Nanobody variants against a Bradyrhizobium DUF2147 domain-containing protein

Target, the DUF2147 domain-containing protein: MKKLLTCVAAMGCLVALHSIAQARSAFDGSWDLVFVTQRGTCDPTYNFTVNITNGIVTHPNLIRFGGYVARSGAVRASVTVQDKFASGSGRLSSNSGRGRWSGHSGTARCSGYWTAQRN

Starting nanobody, numbered sequentially along the chain: EVQLVESGGGLVQPGGSLRLSCAASGFTFSDYIMSWVRQAPGKGLEWIGRIAENGGAKYNPSLESLVTISRDNSKNTLYLQMNSLRAEDTATYYCARDAPFSIFSKLDFDYWGQGTTVTVSS

Backbone model:
Amino acid sequence: MKKLLTCVAAMGCLVALHSIAQARSAFDGSWDLVFVTQRGTCDPTYNFTVNITNGIVTHPNLIRFGGYVARSGAVRASVTVQDKFASGSGRLSSNSGRGRWSGHSGTARCSGYWTAQRN
Amino acid sequence: EVQLVESGGGLVQPGGSLRLSCAASGFTFSDYIMSWVRQAPGKGLEWIGRIAENGGAKYNPSLESLVTISRDNSKNTLYLQMNSLRAEDTATYYCARDAPFSIFSKLDFDYWGQGTTVTVSS
């Protein structure tokens, strides 16, 4: 009696933990971003790679670059270095994503859209 | 301290080839986008191209057929291969680290090397 109840409870907990871990890792991995400028004098297109680990968006050389991906795929990220600021938001699906970005360097202001592709 | 040191410049005959090196130290080289820039005597700075952390390169369209950028992350070294050199390729060549500030302003790099001079004799 007690051993059977213990096994059922343990199995239920393992299934729940497994589901949570898989949901958090759904967007995890390396993503190639393309930033496209629609307004301002910024580079017309700029590519770089970000990593997502447990829903947290990081870039290896910009410690202040950070972001978050919700379970729904909604993403927000920003960076501040010296007089430069950029932020973006959008949505990821399983292998792609898109959104908008804006930023400035001193008085120069730029905005546009971004796309992402999973590596 | 971040340092970028270019080498491999010198005198080369027209039609020749040359490979420049940029030795990086004081930072995690594999984490950074890197660029090559040149300046001919009496001219402005000309962006040659950049190479992403994973090795993907993007070039100035006017130079794309003449140059190849590569990197060896295990040696903390950036390379510029130049082929079919002409007198107009005479310049000081710089490597630069991108943080990536150049998205906002062309040639806005946070660290520059001292440069290496290439002379193509006519």
């Amino acid at each position: 009696m007690k051993k059977l109840l213990t096994c059922v409870a343990a199995m239920g907990c393992l299934v729940a933990l497994h589901s949570i871990a898989q949901a958090r890792s759904a967007f995890d991995g390396s993503w190639d971003l393309v930033f496209v400028t629609q307004r301002g004098t910024c580079d017309p297109t700029y590519n770089f790679t970000v990593n997502i680990t447990n829903g947290i968006v990081t870039h290896p050389n910009l410690i202040r670059f950070g972001g978050y991906v919700a379970r729904s795929g909604a993403v927000r990220a920003s960076v501040t270095v010296q007089d430069k600021f950029a932020s973006g938001s959008g949505r990821l699906s399983s292998n792609s994503g898109r959104g908008r970005w804006s930023g400035h360097s001193g008085t120069a202001r730029c905005s546009g859209y971004w796309t992402a592709q999973r590596n | 301290e971040v340092q970028l040191v270019e080498s491999g410049g010198g005198l080369v005959q027209p039609g020749g080839s040359l490979r420049l090196s940029c030795a990086a130290s004081g930072f995690t080289f594999s984490d950074y986008i890197m660029s090559w820039v040149r300046q001919a005597p009496g001219k402005g700075l000309e962006w040659i191209g950049r190479i992403a952390e994973n090795g993907g390169a993007k070039y100035n369209p006017s130079l794309e057929s003449l140059v190849t950028i590569s990197r060896d992350n295990s040696k903390n070294t950036l390379y510029l291969q130049m082929n079919s050199l002409r007198a107009e390729d005479t310049a000081t060549y710089y490597c630069a680290r991108d943080a990536p500030f150049s998205i906002f302003s062309k040639l806005d790099f946070d660290y520059w090397g001292q440069g290496t001079t290439v002379t193509v004799s006519s």

All structures and outcomes here are computed predictions, untested by experiment.

The first candidate carries p.Asp31Thr + p.Phe101Ile and ranks about level with the start. In CDR1, Thr31 keeps the packing against target Pro60 and the backbone hydrogen bond to target Asn61, and adds another bond to that residue. In CDR3, Ile101 still meets target Val81 and Lys84 but loses Gln82. Small gains and losses may cancel. The start remains the current lead.

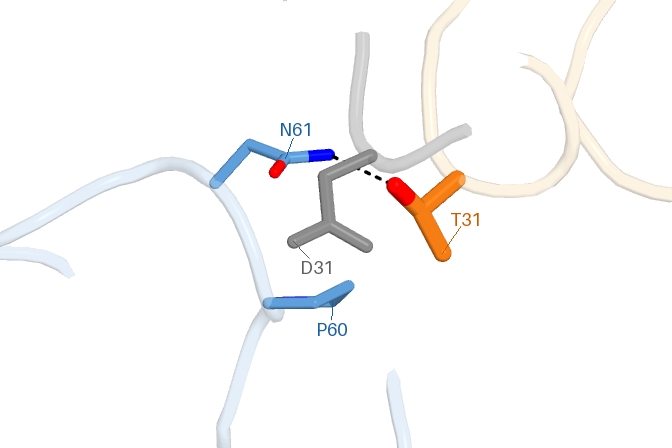
Binder p.Asp31Thr beside target Pro60 and Asn61, with the old side chain gray, the new one orange and target residues blue. In every panel, a dashed line is a polar contact in that particular model; a bond that most other predictions lack is treated as absent in the text.

With p.Asp98Tyr + p.Phe104Leu, predicted affinity falls sharply. The candidate has no reliable binding pose, so only the old contacts offer clues. Binder Asp98 hydrogen bonds to target Tyr46, and binder Phe104 lies against target Cys42, Lys84 and the Gly103 to Ser105 strand. Tyrosine may crowd the first site, and leucine may cover the second less well than a flat ring.

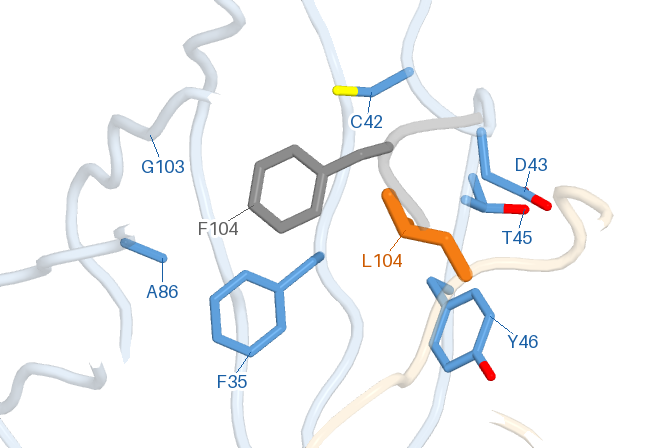
Binder p.Phe104Leu, overlaid on the current lead's pose, near target Phe35, Cys42 and Gly103.

The candidate with p.Asp31Asn + p.Tyr32Phe + p.Gly56Arg ranks higher and becomes the current lead. Both CDR1 swaps preserve the contacts at target Pro60 and Asn61. In CDR2, Arg56 grazes target Asn47, where glycine had no lasting contact, and elsewhere binder Ile103 gains packing against target Trp101. That hydrophobic contact could help, but no single swap can take the credit.

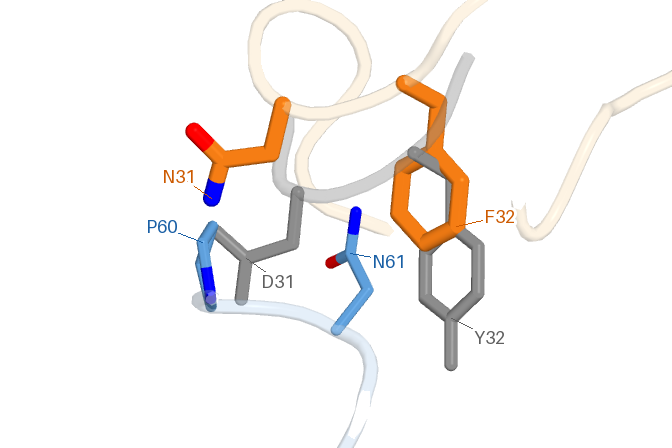
Binder p.Asp31Asn + p.Tyr32Phe beside target Pro60 and Asn61.

Next, p.Asn54Trp + p.Ala99Phe + p.Phe104Arg ranks far lower, and its placement on the target is uncertain. In the current lead, binder Asn54 hydrogen bonds to target Asp32, and binder Ala99 brushes target Leu62. Large rings may not fit at these positions, while arginine puts a charge where binder Phe104 supplies nonpolar packing.

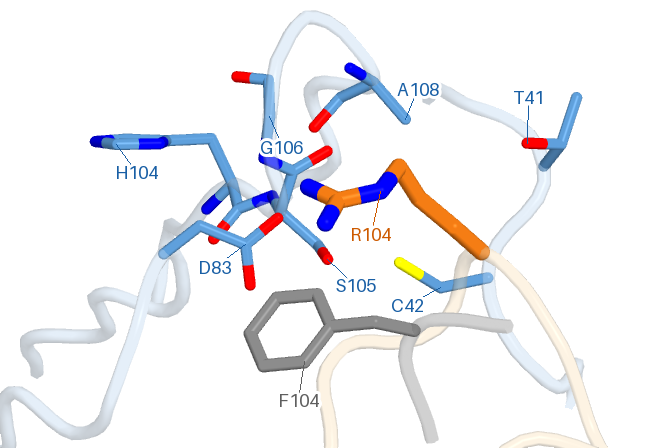
Binder p.Phe104Arg, overlaid on the current lead's pose, near target Cys42, His104 and Ser105.

For p.Asn54Gly + p.Ser105Asn, predicted affinity rises, and both swaps carry forward. Binder position 54 trades its bond to target Asp32 for backbone hydrogen bonds to target Thr49 and Asn119. Nearby, binder Glu53 gains packing against target Thr49, and binder Arg56 a backbone bond to target Asn47. Flexible glycine plausibly lets CDR2 settle closer to this strand, outweighing lost CDR3 contacts with target Leu62 and Tyr46. Binder position 105 has no persistent contact before or after, though an indirect effect is possible.

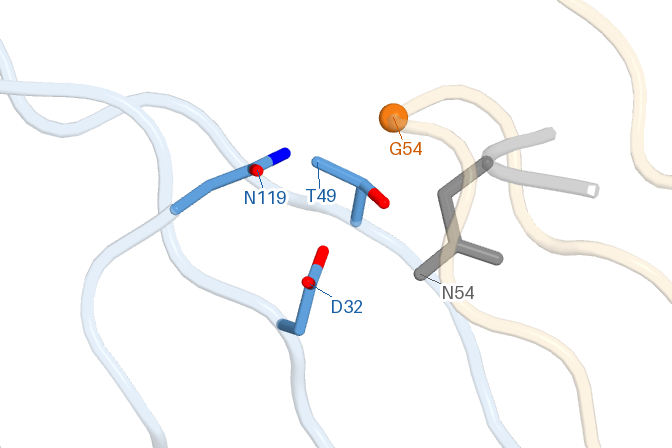
Binder p.Asn54Gly with target Asp32, Thr49 and Asn119.

Combining p.Ile33Pro + p.Glu53Gln gives a much lower rank and no dependable pose. Binder Ile33 rests on target Phe48, and binder Glu53 hydrogen bonds to target His59 and the Thr49 backbone. Proline could distort CDR1, while glutamine keeps the reach of glutamate but lacks the charge that may strengthen those bonds.

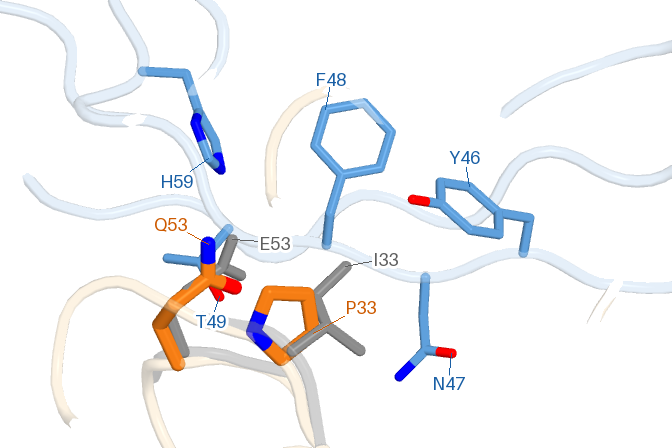
Binder p.Ile33Pro + p.Glu53Gln, overlaid on the current lead's pose, near target Phe48, Thr49 and His59.

The pair p.Glu53Ser + p.Phe101Tyr lowers predicted affinity steeply, leaving the binding mode unresolved. Serine is probably too short to reproduce the bonds of binder Glu53. Binder Phe101 now sits differently than at the start, among target Phe35, Tyr46, Phe48, Leu62, Val79 and Ala86. Burying a tyrosine hydroxyl in this hydrophobic pocket could be costly.

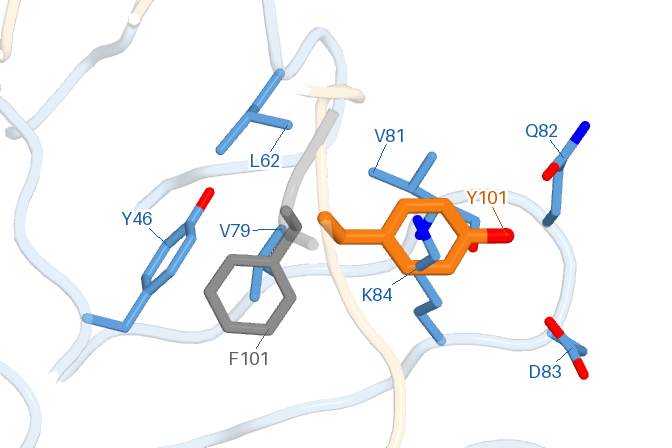
Binder p.Phe101Tyr, overlaid on the current lead's pose, near target Tyr46, Leu62 and Val79.

With p.Asn31Asp + p.Phe32Tyr, the candidate ranks higher and takes over as the current lead. These swaps restore the starting CDR1. Its contacts with target Pro60 and Asn61 stay the same, so they do not explain the gain. The result hints that Arg56 drove the earlier rise, although that swap is not tested alone.

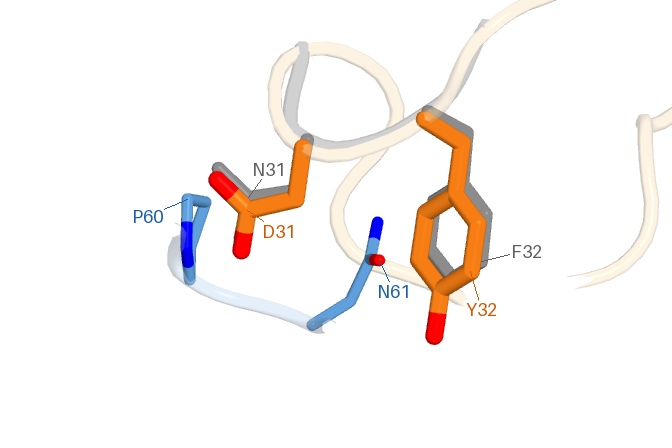
Binder p.Asn31Asp + p.Phe32Tyr beside target Pro60 and Asn61.

The candidate carrying p.Ala52Thr + p.Glu53His ranks far lower and cannot be placed reliably. Binder Ala52 sits against target Phe48, where a branched side chain may lack room. Histidine removes the binder carboxylate that faces target His59 and Thr49, and its ring probably cannot make the same bonds.

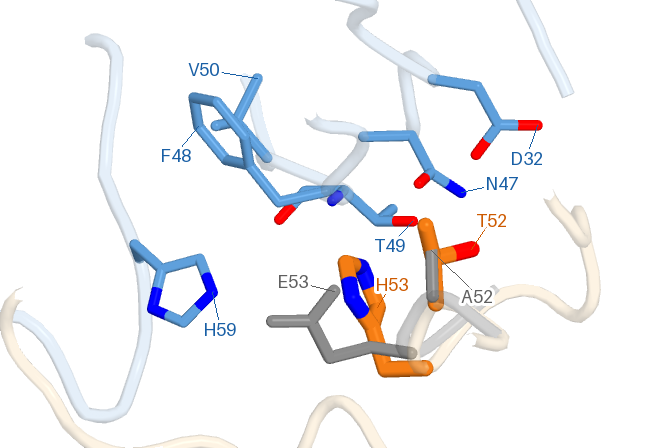
Binder p.Ala52Thr + p.Glu53His, overlaid on the current lead's pose, near target Phe48, Thr49 and His59.

After p.Lys58Arg + p.Ser102Ile + p.Phe104Leu, predicted affinity falls a long way, and no clear pose emerges. Binder Lys58 lies along target Val34 and Asn47, and binder Ser102 makes a backbone hydrogen bond to target Tyr46. Bulkier replacements could disturb either site. Leucine again removes the ring at binder position 104, a shared suspect with the earlier Leu104 candidate.

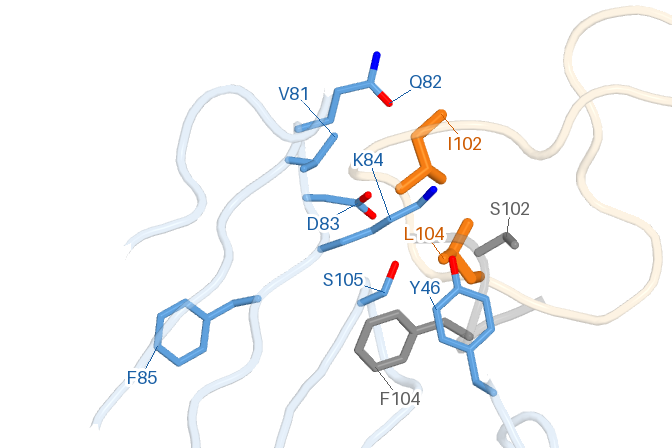
Binder p.Ser102Ile + p.Phe104Leu, overlaid on the current lead's pose, near target Tyr46, Lys84 and Ser105.

Within CDR3, p.Phe101Tyr + p.Ile103Asn + p.Phe104Ile ranks much lower, with no trustworthy pose. Binder Ile103 nestles against target Phe35, Tyr46 and Trp101, an aromatic patch that polar asparagine should suit poorly. The other swaps add a hydroxyl at binder position 101 and remove the ring at 104, so hydrophobic packing probably suffers along the loop.

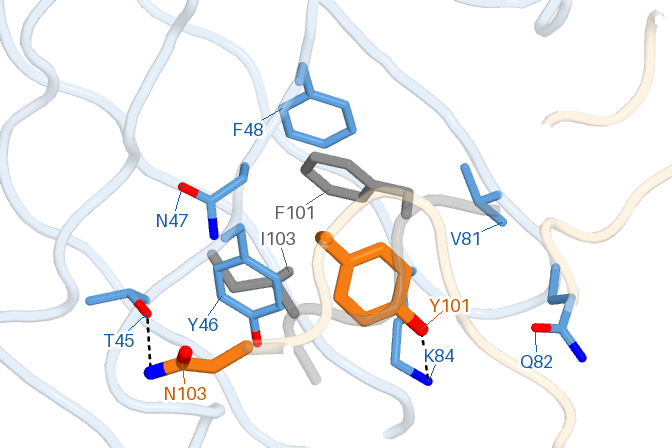
Binder p.Phe101Tyr + p.Ile103Asn near target Tyr46, Phe48 and Lys84.

With p.Arg50Ser + p.Lys58Asn, predicted affinity rises, making this candidate the current lead. Binder Arg50 had a salt bridge to target Asp43 and contacts along target Thr45 to Asn47, none of which serine keeps. Binder Asn58 leaves target Val34, stays against Asn47 and gains a hydrogen bond to Thr45, while binder Arg56 loses its backbone bond to target Asn47. The contacts alone do not account for the gain. Shorter, neutral side chains may ease crowding or the cost of burying charge.

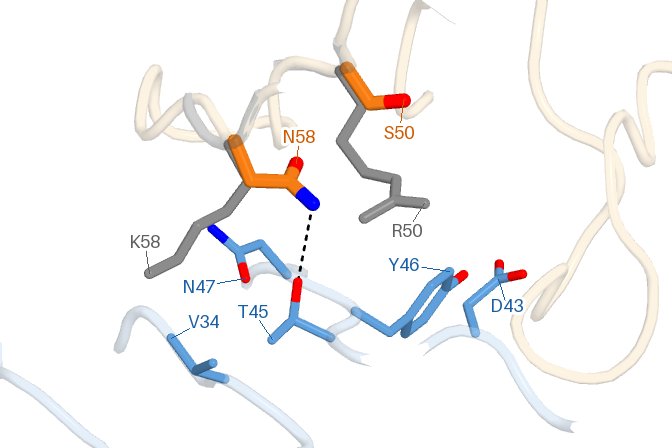
Binder p.Arg50Ser + p.Lys58Asn with target Val34, Asp43, Thr45 and Asn47.

The swaps p.Tyr32Phe + p.Ser102Lys + p.Ile103Leu give a far lower rank. Binder Phe32 still touches target Asn61. Binder Lys102 forms a salt bridge with target Asp43 but loses the backbone bond to target Tyr46. Binder Leu103 keeps target Tyr46 and Trp101 while exchanging Phe35 for Cys42, and binder Lys106 gains a backbone bond to target Asp43. The new polar contacts apparently do not compensate for the altered fit of CDR3.

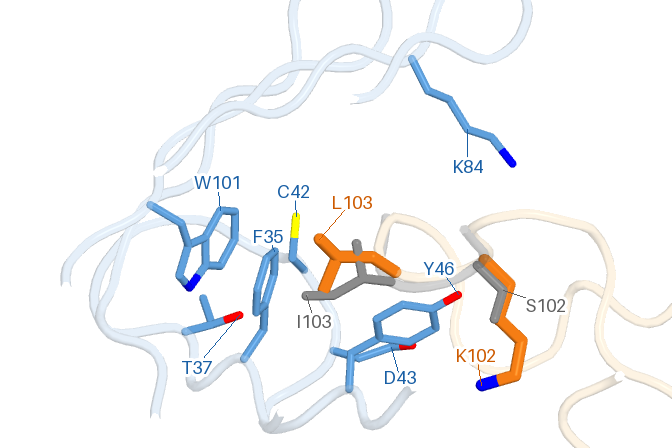
Binder p.Ser102Lys + p.Ile103Leu with target Phe35, Cys42, Asp43, Tyr46 and Trp101.

For p.Glu53His + p.Ser102Tyr, predicted affinity falls heavily and the pose is uncertain. Histidine again replaces the binder glutamate that bonds to target Thr49 and His59. Tyrosine may be too large to let the binder backbone at 102 stay close to target Tyr46.

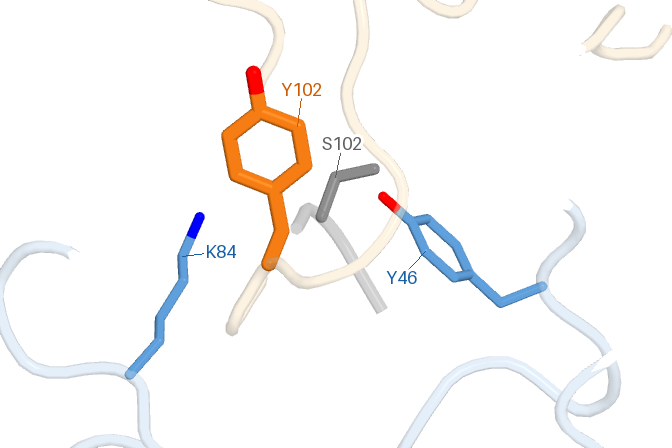
Binder p.Ser102Tyr, overlaid on the current lead's pose, near target Tyr46 and Lys84.

The candidate with p.Pro100Tyr + p.Phe104Gln ranks far below the current lead, without a convincing pose. Binder Pro100 touches target Val81 and makes a backbone hydrogen bond to target Lys84, and its rigidity may help shape CDR3. Tyrosine would release that constraint, while glutamine replaces the packing surface of binder Phe104 with a flexible polar chain.

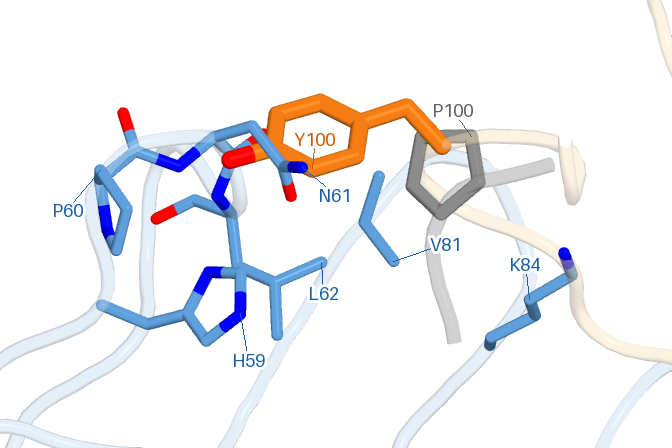
Binder p.Pro100Tyr, overlaid on the current lead's pose, near target Leu62, Val81 and Lys84.

The best design overall carries p.Arg50Ser + p.Asn54Gly + p.Gly56Arg + p.Lys58Asn + p.Ser105Asn. It ranks far higher than the start, and its interface is predicted with confidence.

Final nanobody: EVQLVESGGGLVQPGGSLRLSCAASGFTFSDYIMSWVRQAPGKGLEWIGSIAEGGRANYNPSLESLVTISRDNSKNTLYLQMNSLRAEDTATYYCARDAPFSIFNKLDFDYWGQGTTVTVSS

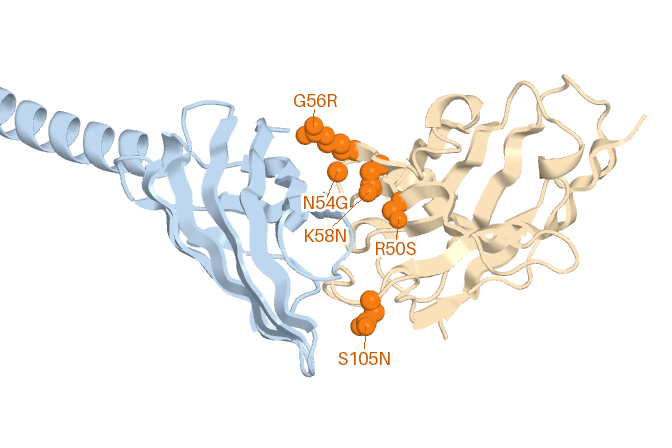
The final complex, with the target pale blue, the binder pale orange and side chains that differ from the start as orange spheres.

The predictions favor a binder with a hydrophobic CDR3 tip. It places Phe101 in the pocket around target Phe35, Tyr46 and Phe48, Ile103 against target Phe35, Tyr46 and Trp101, and Phe104 over target Cys42 and Gly103 to Ser105. Rigid Pro100 and small Ser102 complete a binder segment whose backbone bonds to target Lys84, Tyr46 and Asp43, and binder Asp108 adds a salt bridge to target Lys84.

In and around CDR2, they favor small residues at 50, 52 and 54, glutamate at 53 facing target Thr49 and His59, arginine at 56 reaching target Asp32 and Gln117, and neutral asparagine at 58 bonding to target Thr45. In CDR1, Asp31 and Tyr32 cover target Pro60 and Asn61, while binder Ile33 meets target Tyr46 and Phe48.

They disfavor replacing binder Glu53 or Phe104, enlarging Ser102, or adding polarity at 101 or 103, although each of these changes is seen only alongside other swaps. A salt bridge alone is a poor guide: one candidate loses a bridge to target Asp43 and ranks higher, while another gains one and ranks far lower.